The starting design is a nanobody that lies against a largely helical face of a bacterial HepT-like domain-containing protein.

Target: MDNKLEAKIANEVSRIDKLLNDSGLLFEVCAAREPDFIEISAAALTLHSFYNGLENIILLIVKNIDGAVEQDSQWHKFLFEQAFKANAKRTALFRADLKEALESYLYFRHFVRHSYGSELDWDRLRPLVEKIREVWDATKADLNNFRQNN

Starting binder: QVQLQESGGGLVQAGGSLRLSCAASGRTSGILVMGWFRQAPGKEREFVTAINYFFDTINYADSVKGRFTISRDNAKNTAYLQMNSLKPEDTAVYYCAGITAVDSDGYSFGLYWGQGTQVTVSS

Structure prediction before any mutation:
């Protein structure tokens, strides 16, 4: 993997780390008591930014190793699926046992764009907020293994 | 830093109307959420309404639905709360709250609160 691509990936990993670290106090408040609507909104923004950052990493890899990516109506799902597939040029980015967890964050992003506000509640956000650090740590470990072997 | 300032509170008779404003100043490169909370004496702060510009959503507490309307003026970085058909139960200090983007990348958010404005509804 060339040095320019590696640097871009490292930068995006750092931005996701910062996002989750800056959200630490919010997550503690949400764990201690049911959050109010402003706290739910902040959590939703964090979840949305998390998946966007992850998708940017996937796009960097797929575009620069696999080739051009057509940005049609299905490209978000296409990129997500490519993260779990090997090809002649590279290994899979992530192990299959992360797929369900990561797909939950993709579905959340899709869901909020279609819910028109009435569906943004704590019961929907809670499992995503509670698992996000664990999921990111596991995803980052798989990504680091990919970066060392490709 | 961002500062939020409420205005428009006061004394009003039951059945009357009042319009609150929340003006954001300082580094306000992107207002993402604006909302209103209230606290009556001896009670906990409660959610009233919020508009989330990023997800294009508006929520109202059940106790104010149909009577209160939240709106915005992006050019002035200002949110408004139009309160109609006011009841004595609406008497409280009303607080504005907001979430803003801290940097252009959208990876940092700041949560800010105003100082509060008194609304008193007499019977």

Numbering runs sequentially along each chain rather than following an antibody scheme. The binder's CDR1 and CDR2 gather around target L45, CDR3 reaches across to target E12 and R15, and the framework covers target D36, F37 and I38. All structures and binding outcomes here are computed, and none is measured.

## Design 1: F54W and G106A

Binder F54 rests on target L45 and H48, while G106 grazes target S49. If F54W and G106A are introduced, binding is predicted to weaken, so the starting design remains the current lead. No reliable pose emerges. Both mutations add bulk, and either could crowd the interface.

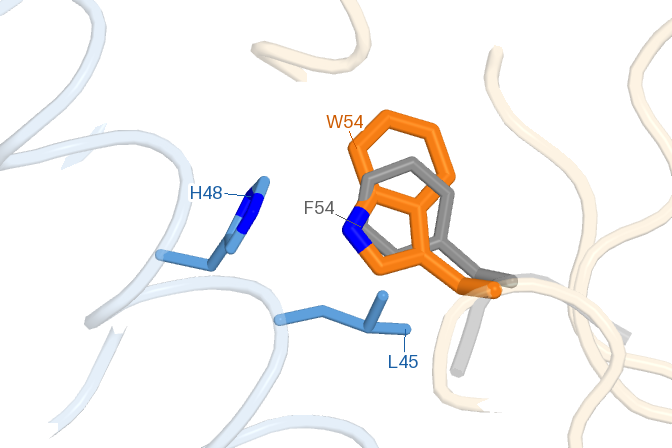
F54W beside target L45 and H48, with the old side chain gray, the new one orange and the target blue. Only one of the repeated predictions is pictured each time, with dashes for its possible hydrogen bonds; a bond that most other predictions lack is treated as absent in the text.

## Design 2: D105E and Y107E

Binder D105 forms a salt bridge with target R15, and Y107 hydrogen-bonds to target E12 while lying against R15 and I16. With D105E and Y107E, the binder is predicted to underperform the current lead. Its placement is uncertain, but losing the ring and putting an acid near E12 could both hurt.

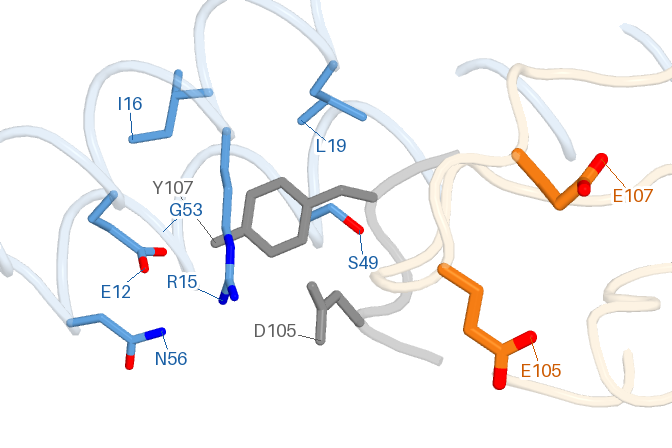
Y107E and D105E, laid onto the earlier pose, near target E12, R15 and I16.

## Design 3: L32V and N59L

Binder L32 touches target L45, and N59 touches target F37. The predicted effect of L32V with N59L is weaker binding. The model cannot place this variant confidently. Valine may be too short, or leucine a poor substitute for the polar amide.

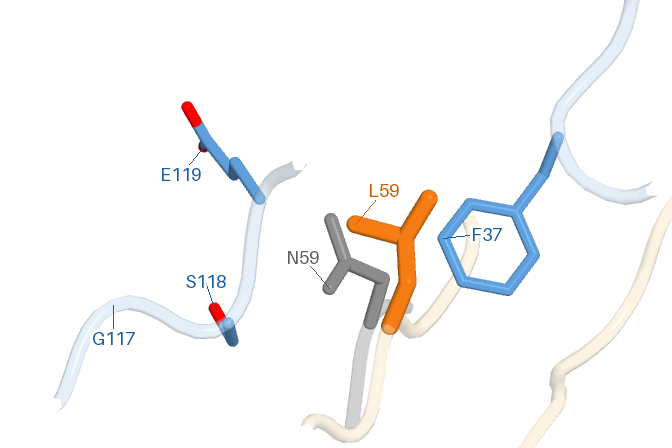
N59L near target F37, G117, S118 and E119.

## Design 4: F54L and F55M

Binder F54 and F55 share target L45 and H48, and F55 also reaches A44 and V112. Introducing F54L and F55M is expected to weaken binding. No dependable pose results. Both replacements are hydrophobic, which suggests that the shape of at least one ring matters.

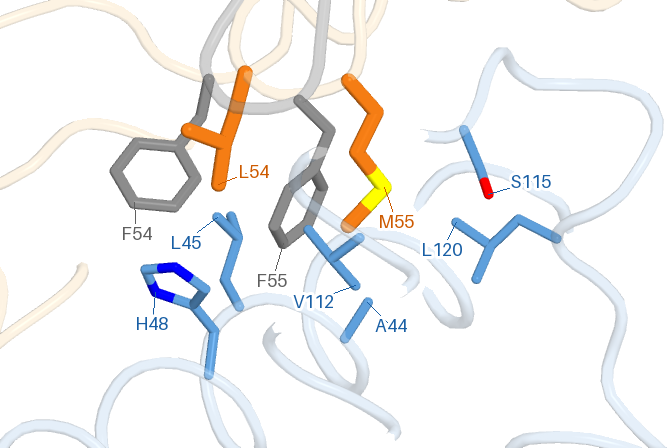
F54L and F55M near target A44, L45, H48 and V112.

## Design 5: V33Y

Binder V33 sits against target S41. With V33Y, the design is predicted to fall behind the current lead. The pose is unresolved, and tyrosine probably needs more room than this site offers.

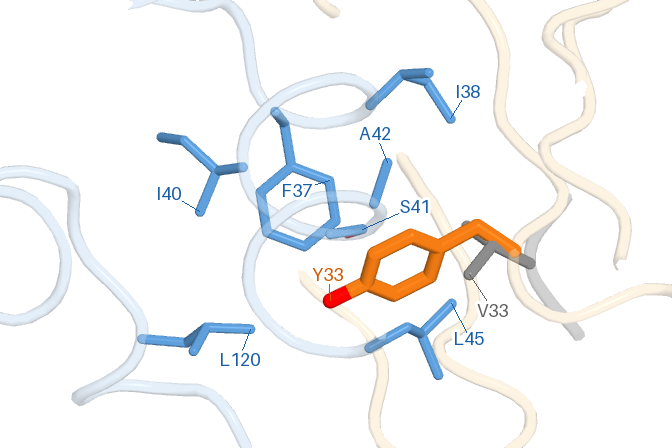
V33Y, laid onto the earlier pose, near target I38, S41 and L45.

## Design 6: T57I

Binder T57 lies against target Y116 and G117. The likely effect of T57I, as modelled, is stronger binding, and this becomes the current lead. Isoleucine meets target F37, S118, E119 and L120, although binder S108 loses its hydrogen bond to target D22. Swapping a hydroxyl for hydrocarbon plausibly suits the nonpolar F37 and L120.

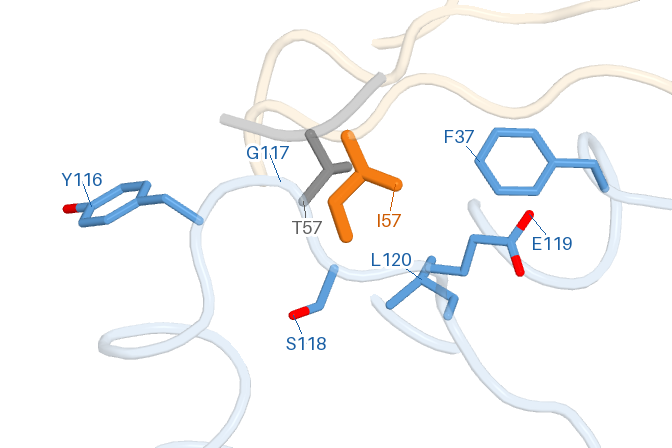
T57I with target F37 and the stretch from Y116 to L120.

## Design 7: A50F

Binder A50 abuts target F37. If A50F is introduced, predicted binding weakens sharply. No convincing pose remains, perhaps because alanine's small size is what leaves room for the target's ring.

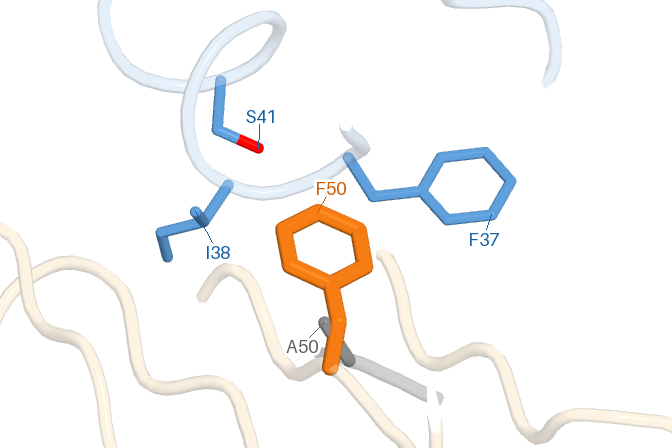
A50F near target F37, I38 and S41.

## Design 8: D56G

Binder D56 only brushes target G117. With D56G, the binder is predicted to perform much like the current lead, and the mutation is not kept. Glycine makes no lasting contact, while binder G106 gains a backbone hydrogen bond to target S49. The aspartate seems to contribute little.

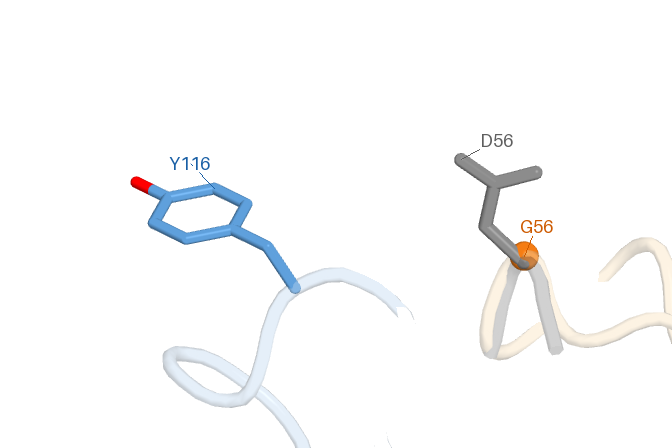
D56G near target Y116.

## Design 9: D105G

In the current lead, binder D105 only grazes target R15. The expected effect of D105G is stronger binding, and it is carried forward. Glycine still grazes R15, but binder G106 now hydrogen-bonds through its backbone to target S49, and Y107 reaches target G53. Added flexibility may let the loop settle. The S49 bond alone is an unlikely explanation, since design 8 also has it.

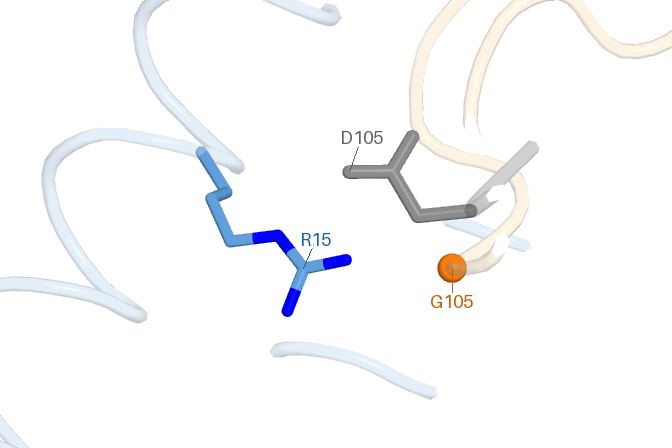
D105G beside target R15.

## Design 10: S108N

Binder S108 lightly touches target K18 and D22. Introducing S108N is predicted to weaken binding. Asparagine hydrogen-bonds to D22, but binder Y107 loses target I16, L19 and G53. The new bond apparently comes at the cost of more valuable packing next door.

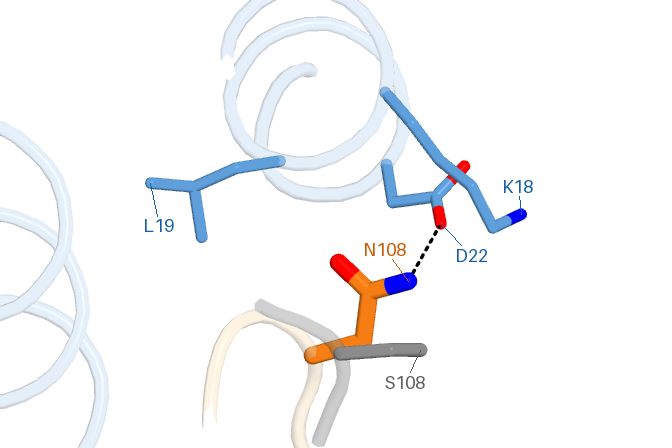
S108N near target K18, L19 and D22.

## Design 11: F55S and Y107W

Binder F55 covers target A44, L45, H48, V112 and L120. Binder Y107 hydrogen-bonds to target E12 and nestles among R15, I16, L19 and G53. With F55S and Y107W, the design is predicted to trail the current lead by far. It has no trustworthy pose. Serine gives up a broad nonpolar surface and tryptophan lacks tyrosine's hydroxyl, so either could be responsible.

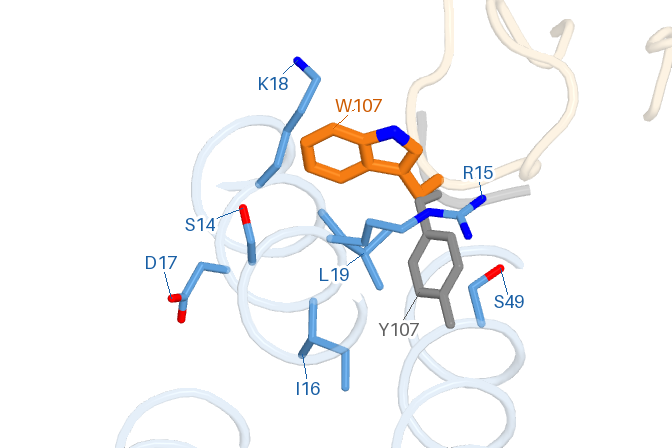
Y107W, laid onto the earlier pose, near target R15, I16 and L19.

## Design 12: L111V

Binder L111 makes glancing contact with target I38. The computed effect of L111V is weaker binding. Valine skims target I38 and A42, and binder Y107 loses target L19. Leucine may help indirectly, by supporting the shape of CDR3.

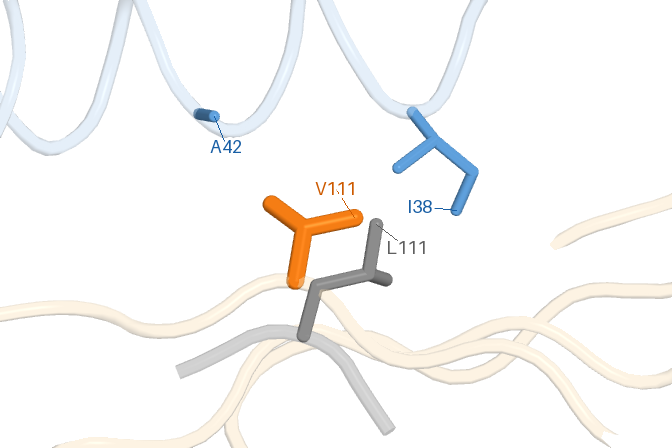
L111V near target I38 and A42.

## Design 13: L32Q and V102L

Binder L32 leans on target L45, while V102 has no persistent target contact. If L32Q and V102L are introduced, binding is predicted to improve, and both join the current lead. Glutamine keeps the L45 contact, L102 stays clear of the target, and binder F47 picks up target I38. These contacts neither explain the gain well nor show which mutation supplies it.

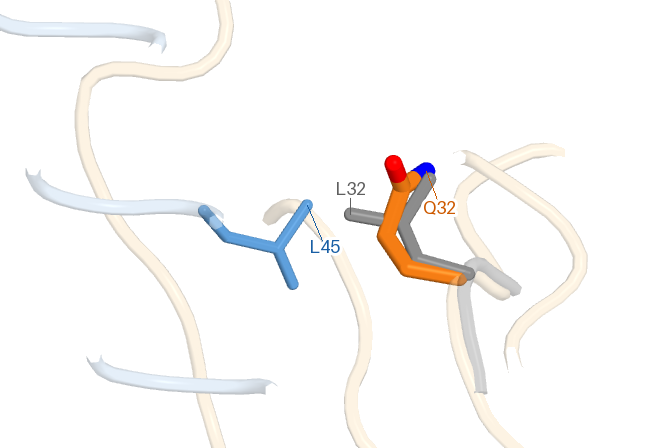
L32Q beside target L45.

## Design 14: Q32W and I99M

Binder Q32 touches target L45, and I99 sits on target I38 and A42. With Q32W and I99M, the binder is predicted to underperform the current lead badly. Tryptophan keeps L45, while methionine leaves I38 and meets S41, A42 and L45. Binder F109 shifts from target L45 to A42, binder F37 loses target D36, and binder F47 loses target I38. Crowding around L45 may be prying the framework away.

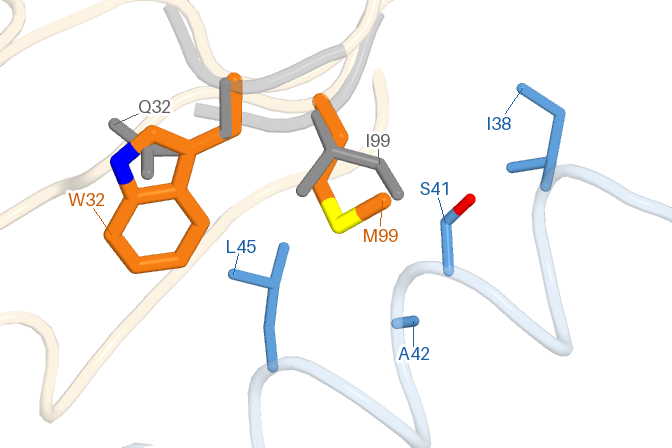
I99M and Q32W near target I38, S41, A42 and L45.

## Design 15: F54R

Binder F54 lies across target L45 and H48. The predicted effect of F54R is much weaker binding. Arginine keeps L45 but loses H48. Binder N52 and I57 also lose target F37, and binder F47 loses target I38. A flexible, charged chain probably cannot brace CDR2 as the phenyl ring does.

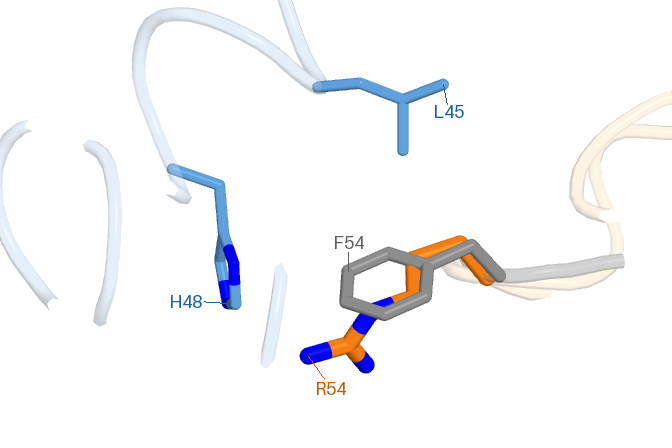
F54R beside target L45 and H48.

## Design 16: I57L and F109W

Binder I57 contacts target F37 and L120, and F109 rests on target L45. Introducing I57L and F109W is expected to weaken binding greatly. Leucine meets target S118, E119 and L120 but misses F37, while tryptophan leaves L45 and merely grazes T46. Either lost hydrophobic contact could explain the drop.

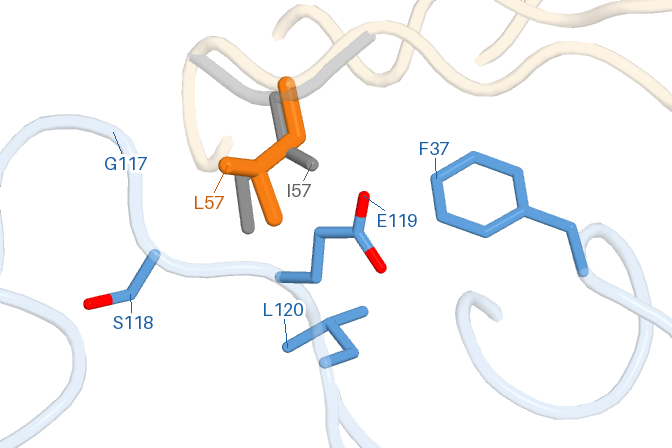
I57L near target F37, S118, E119 and L120.

## Design 17: I57V and T100V

Binder I57 again starts against target F37 and L120, while T100 has no steady partner on the target. With I57V and T100V, the design is predicted to outperform the current lead, and both are kept. V57 retains F37 without L120, and V100 makes no lasting target contact. Valine preserves isoleucine's nonpolar, beta-branched shape, but the contacts do not account for the gain, and neither mutation can take sole credit.

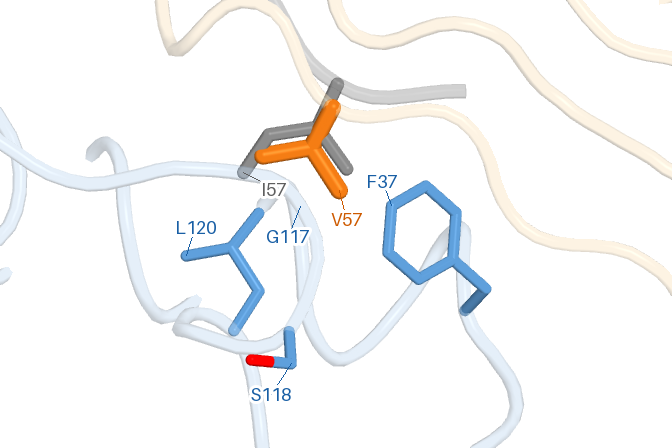
I57V near target F37, G117, S118 and L120.

## What the predictions favor

Design 17 is the best overall, with a confidently modelled interface and far better predicted binding than the start. It carries L32Q, T57V, T100V, V102L and D105G.

Final binder: QVQLQESGGGLVQAGGSLRLSCAASGRTSGIQVMGWFRQAPGKEREFVTAINYFFDVINYADSVKGRFTISRDNAKNTAYLQMNSLKPEDTAVYYCAGIVALDSGGYSFGLYWGQGTQVTVSS

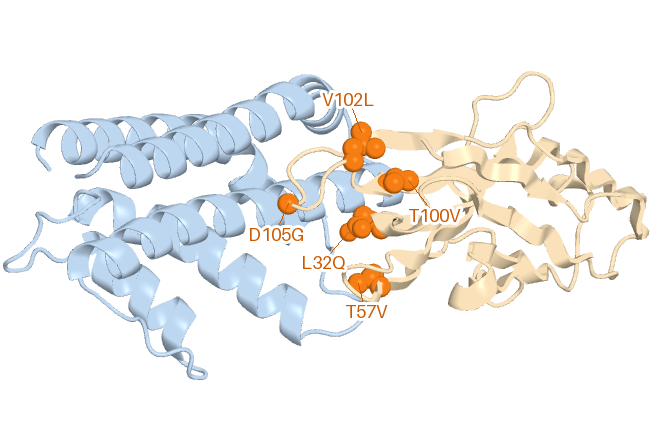
The final complex, with the target pale blue, the binder pale orange and the changed side chains as orange spheres.

Around target L45 and H48, the predictions favor phenylalanines at binder 54, 55 and 109, with glutamine accommodated at 32. Around target F37 and I38, they favor a small residue at binder 50 and a nonpolar, beta-branched one at 57, alongside binder F37, F47, N52, N59 and I99. Near target E12 and R15, they favor binder Y107, which both hydrogen-bonds and packs, preceded by glycines at 105 and 106. Several of these preferences rest on paired mutations and remain tentative.

The predictions argue against large rings at binder 33 or 50, arginine at 54, shortening L111, and gaining a hydrogen bond at 108 at the expense of Y107's packing.